Q: The target is prefoldin subunit 2 from leotiomyceta: MAEKALSAKKQQELQVQYSNYKDTLQAIAQKIGDVEQEGEEHKLVLETLTPLPGDRKCFRMINGVLVERTVSEVLPALQTNAEGLKKVLEDLVKQYRAKQEDMDKWKKKNNIQVVQQ

The starting design is a 68-residue minibinder: SREDELAALLSPQDQRNFRKFMRIVRKLKRQGKWSLKKHPALVIAFFPFAELLREQGVSEEELLRLIQ

Structure prediction before any mutation:
């Protein structure tokens, strides 16, 4: 009775832990995709604006209002943002790999065999 | 297509960037993620394309429709 209840409880705990690993990895992967998309957007803006004269007019949306700016006014912030996105992406990739290694170690420790489809 | 007609009004470099812009907007629309408030960098990029196309005779109404 007690051994069977402990074995069933252990199996349930392992299933919850496996689900938590998968959910975390999926969440990180989604964040990576979101950051890559935002980076692609910034790359396009920089490619579009860099060859333009610095006094060329452009617009920003701030709180739903279009505010007139110039290319020279917006380029530095856009470049800083693009560099920041690259660093965030690098950190997210490191987090993903570290979590994946944790999961692999957990699988070995608990003799887990995952059957994929 | 109208996107191809609009691109033809631009220099080769601007055509590539315009087509990339429209591809990103279409992708976001298909995903249900497109809004001007959520993509401020794309809003900044739009107006240089809009200015170039307006100089070539494209109406402001049509330009706004590109990003709706």

How does it sit on the target?

A: All structures and binding effects here are model predictions, not experimental findings. The binder's second helix lies along the target's helical Gln37, Glu40, Leu44 and Glu47, and its loop residue His39 hydrogen-bonds to target Glu41. Its third helix covers a more hydrophobic patch, with Ile44 against target Val45, Arg60 and Leu78, and Phe47 against target Phe59.

Q: Is F47E likely to hurt the interaction?

A: Yes, it is predicted to hurt. Binder Phe47 rests on Phe59 in a target strand, and with glutamate there the binder cannot be placed reliably. A charge probably suits that nonpolar surface poorly. The starting sequence remains the working design.

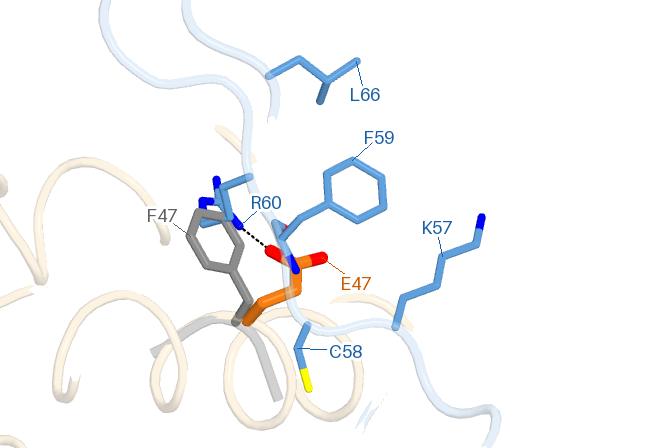
F47E, with the old side chain in gray, the new one in orange and target residues, including Phe59, Arg60 and Leu66, in blue. Each close-up shows one of several predicted models, with close polar atoms joined by dashes; the discussion ignores those that don't recur across predictions.

Q: If we introduce I44D, should the binder improve?

A: No, expect a decline. Binder Ile44 touches target Val45, Arg60 and Leu78, whereas the aspartate candidate has no dependable binding arrangement. Burying a carboxylate probably costs more than the nearby arginine can repay, so isoleucine stays.

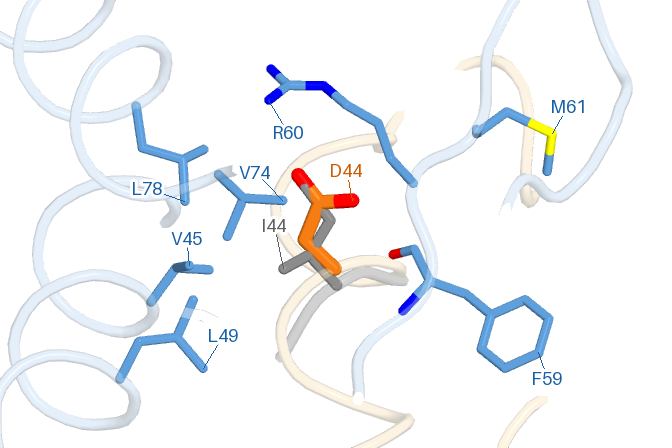
I44D among target Val45, Leu49, Arg60 and Leu78.

Q: What's the likely effect of I24K?

A: A predicted loss in binding, so it is dropped. Binder Ile24 lies against target Glu40. Lysine makes a salt bridge to that residue and touches target Glu41, but binder Lys27 and Leu28 let go of target Gln37, and binder Asn17 leaves target Leu44. The new charge pair apparently cannot make up for disturbing its neighbours.

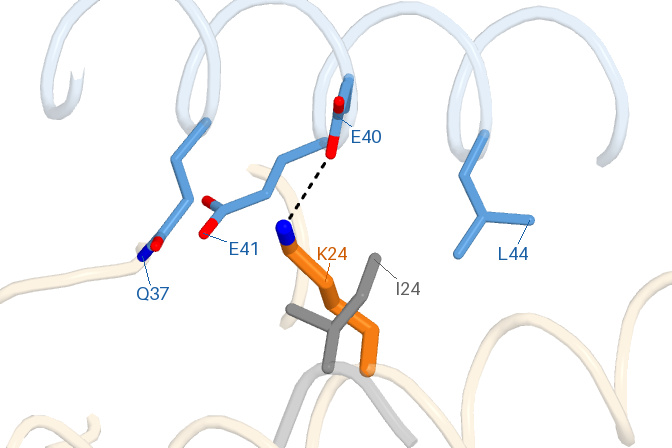
I24K beside target Gln37, Glu40, Glu41 and Leu44.

Q: Does K20E make this a weaker binder?

A: It is predicted to be stronger, in fact, and becomes the working design. Binder position 20 still touches target Leu44, but gives up a salt bridge to target Glu47 and puts a negative charge near target Glu40, which hardly explains a gain. The benefit may lie elsewhere: binder Lys27 now pairs with target Glu40, and binder Val43 meets target Met61.

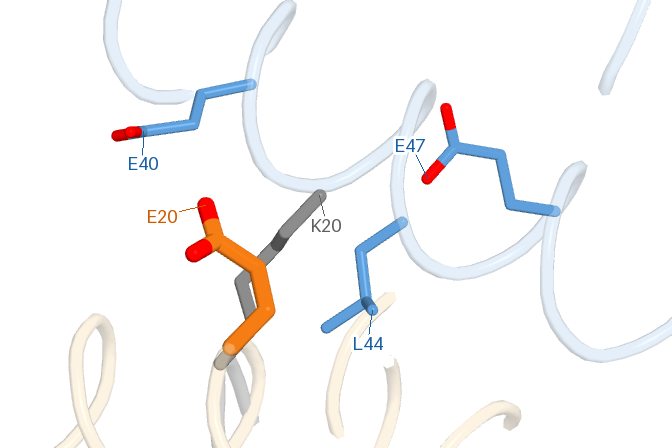
K20E near target Glu40, Leu44 and Glu47.

Q: Are F21W and A45V together likely to hurt?

A: Yes, the pair is expected to weaken binding, and neither is kept. Binder Trp21 touches target Leu44 as phenylalanine does, while the new valine extends alanine's contact with target Val45 to Thr48 and Leu49. Other contacts appear too, but binder Ala41, Val43 and Ile44 lose target Glu41, Met61 and Val45, respectively. Extra bulk may shift the third helix, though neither change can be blamed alone.

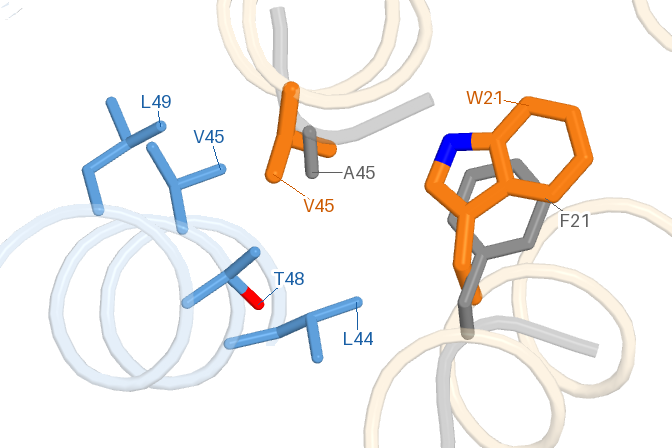
F21W and A45V with target Leu44, Val45, Thr48 and Leu49.

Q: Should we expect an improvement from Q13R?

A: No, expect no meaningful difference. Binder Gln13 only grazes target Glu47, and arginine lies against Pro51 in a target loop instead. That contact seems to add little, so glutamine stays.

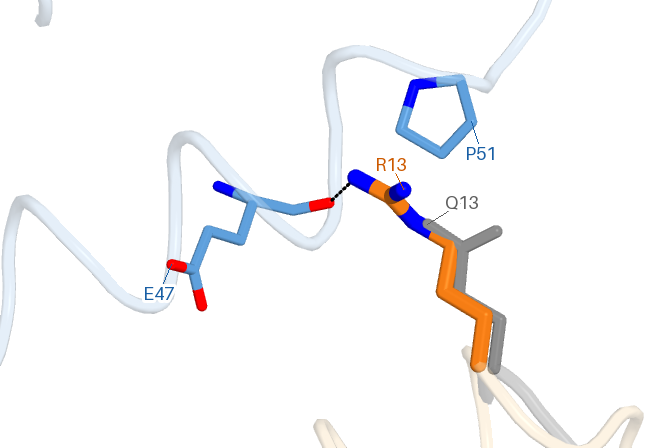
Q13R near target Glu47 and Pro51.

Q: What is F49L likely to do?

A: Predicted binding is about the same, and the working design stands. Either side chain meets target Thr48, suggesting that this contact needs no aromatic ring.

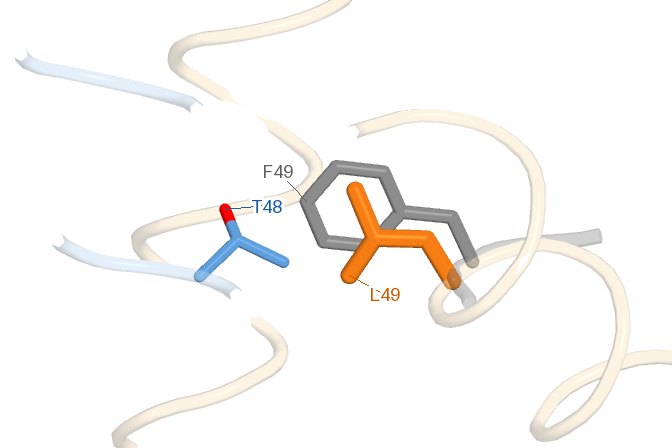
F49L beside target Thr48.

Q: Does combining A41V and L52Q weaken the binder?

A: No, modelled binding is stronger, and both changes join the working design. Binder Ala41 touches only target Glu41, while valine also reaches target His42 and Val45. Binder Leu52 just brushes target Arg56, and the glutamine finds no lasting partner. Binder Gln13 also picks up target Pro51. Fuller packing by valine is a plausible cause, but this candidate does not separate the two changes.

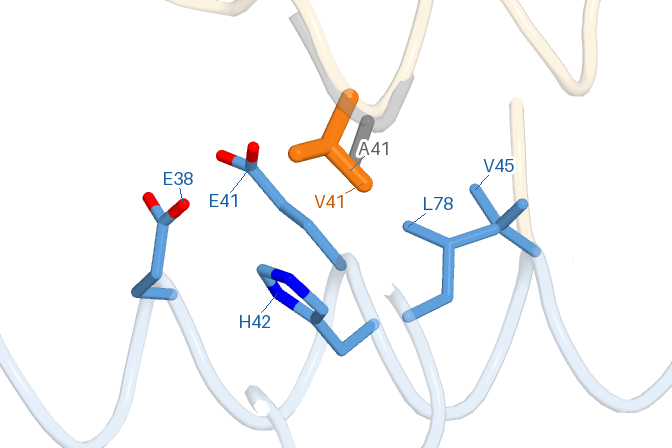
A41V among target Glu38, Glu41, His42, Val45 and Leu78.

Q: Would L28K harm the interaction?

A: Yes, according to the prediction, so leucine stays. Binder Leu28 sits against target Gln37. Lysine forms a salt bridge with target Glu41 instead, while binder Lys27 loses its bonds to target Gln37 and Glu40, and binder Ile24 loses target Leu44. As with I24K, an added lysine seems to cost more than it supplies.

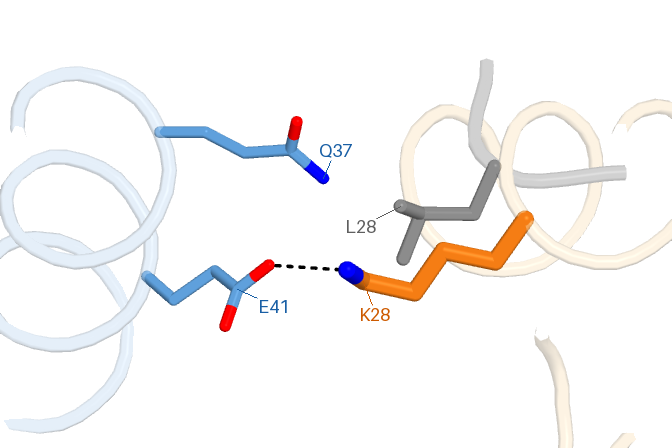
L28K next to target Gln37 and Glu41.

Q: Would the binder improve with N17L?

A: No, expect much the same binding. Binder Asn17 touches target Leu44, leucine adds target Glu47 and Thr48, and binder Arg16 gains a salt bridge to that same glutamate. The contacts do not explain why this brings no benefit. The change is not carried forward.

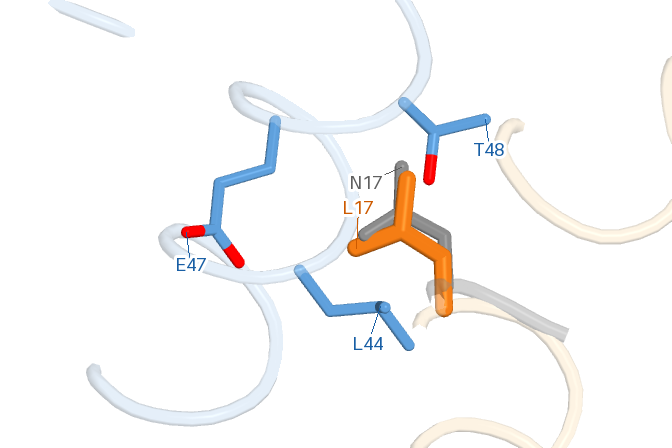
N17L with target Leu44, Glu47 and Thr48.

Q: What's the likely effect of K27N with H39L?

A: A large predicted loss, so both are discarded. Binder Lys27 hydrogen-bonds to target Gln37 and pairs with target Glu40, while binder His39 hydrogen-bonds to target Glu41. With both replaced, no trustworthy complex emerges. Asparagine is short and neutral, and leucine's side chain cannot hydrogen-bond, so lost polar anchoring is the probable cause. The share due to each change is unknown.

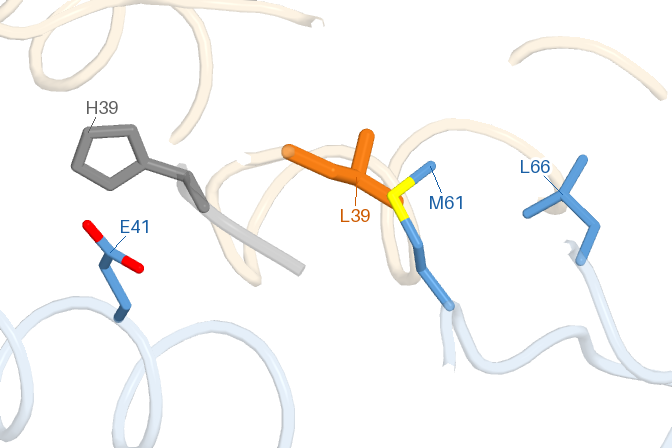
H39L, laid onto the earlier design's pose, with target Glu41, Met61 and Leu66.

Q: Is P48Y likely to hurt?

A: No, it is predicted to help, and this candidate becomes the working design. Tyrosine keeps proline's contacts with target Thr48 and Leu52 and reaches target Arg56, which now also hydrogen-bonds to binder Gln52. Binder Asn17 moves from target Leu44 to Thr48, while binder Ala45 and Phe49 lose target Val45 and Thr48, respectively. The gain could reflect the longer reach, or simply the removal of a proline that constrains the helix.

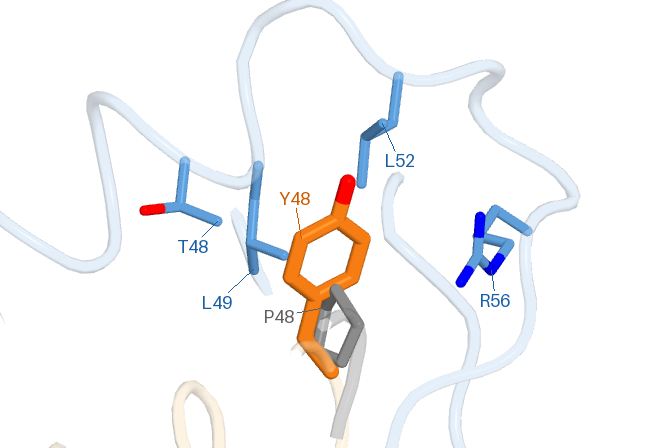
P48Y beside target Thr48, Leu49, Leu52 and Arg56.

Q: If we introduce Y48W, should binding improve?

A: No, expect it to stay about level. Tryptophan covers target Thr48, Leu52 and Arg56 just as tyrosine does. Binder Gln52 loses its hydrogen bond to target Arg56, and binder Gln13 gains one to the backbone of target Glu47, possibly an even trade. Tyrosine stays.

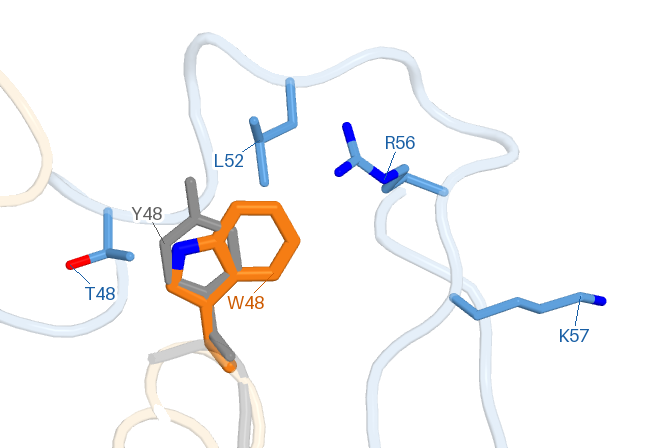
Y48W with target Thr48, Leu52, Arg56 and Lys57.

Q: What should I44V and Y48V do together?

A: They make no real difference to predicted binding and are not kept. Binder Val44 holds on to target Val45 and Arg60, swapping target Leu78 for Leu49. Binder Val48 still meets target Thr48 and Leu52, but both it and binder Gln52 are out of contact with target Arg56. Unless the changes offset each other, this suggests that replacing proline matters more than having a ring or reaching the arginine.

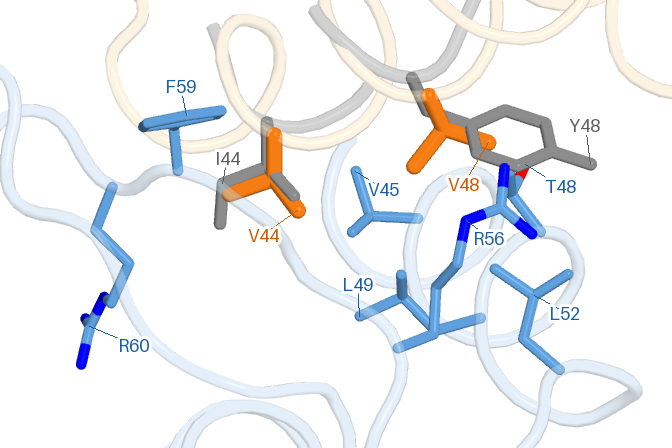
I44V and Y48V among target Val45, Thr48, Leu49, Leu52, Arg56 and Arg60.

Q: Does F47H give a weaker binder?

A: Not weaker, just about equivalent in the predictions, so phenylalanine remains. In the working design, Phe47 lies against target Phe59 and Leu66, and histidine keeps both contacts. Set beside the earlier glutamate candidate, this suggests that the site accepts a polar ring more readily than a negative charge.

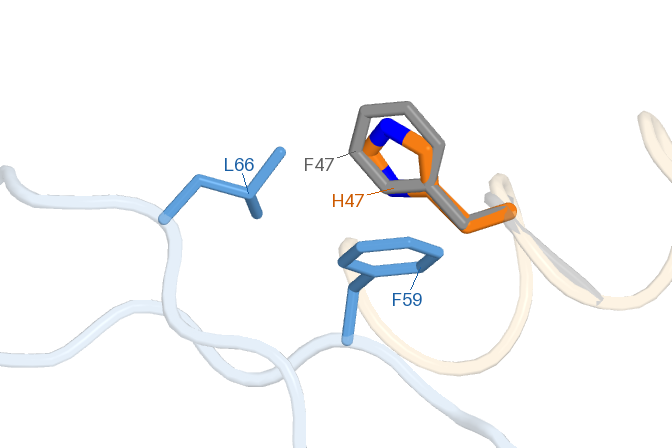
F47H against target Phe59 and Leu66.

Q: Is Q52N likely to hurt the interaction?

A: No, it is expected to stay about the same. The shorter amide still hydrogen-bonds to target Arg56, so its length seems unimportant. The working design keeps glutamine.

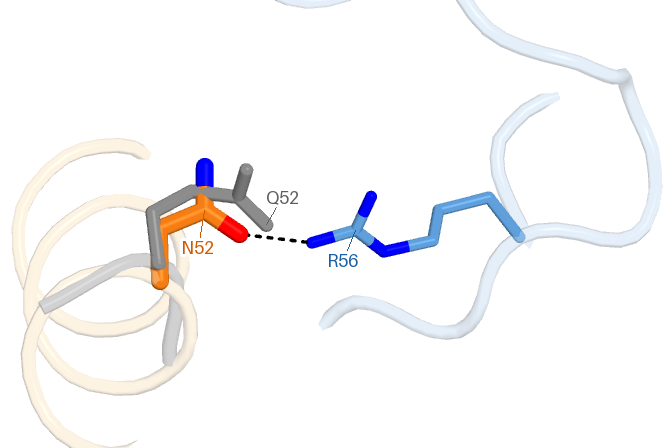
Q52N beside target Arg56.

Q: Which design comes out best overall?

A: The one carrying K20E, A41V, P48Y and L52Q, which is predicted to bind far better than the start and has a confidently modelled interface. Its sequence is: SREDELAALLSPQDQRNFREFMRIVRKLKRQGKWSLKKHPVLVIAFFYFAEQLREQGVSEEELLRLIQ

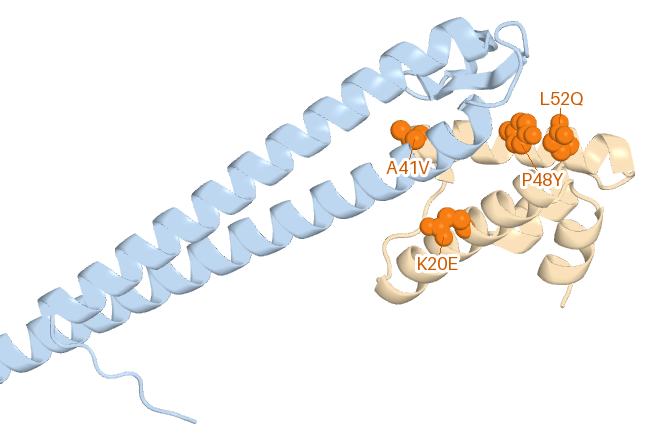
The whole final complex, with the target in pale blue, the binder in pale orange and the side chains that differ from the start as orange spheres.

Q: What does this target want from a binder?

A: The predictions favor polar anchors on the target's acidic helix, next to a well-fitted hydrophobic patch. The anchors appear to be a long, positive side chain at binder position 27, for target Gln37 and Glu40, and a hydrogen-bonding one at 39, for target Glu41, although they are only tested together. In the best design, binder Arg23 and Lys33 add salt bridges to target Glu40 and Asp34, respectively.

For packing, the predictions favor binder Ile24 and Leu28, a branched hydrophobic residue at 44, and a ring at 47 facing target Phe59 and Leu66. Binder Val41 is favored in company with Gln52. At binder position 48, tyrosine beats proline, and tryptophan does about as well as tyrosine, as does valine alongside I44V. Glutamate is preferred to lysine at binder position 20, while 13, 17, 49 and 52 show some tolerance.

The predictions argue against acidic residues at binder positions 44 and 47, enlarging 21 and 45 together, and removing both polar anchors. They also argue against lysine at 24 or 28, where a new salt bridge comes at the expense of neighbouring contacts.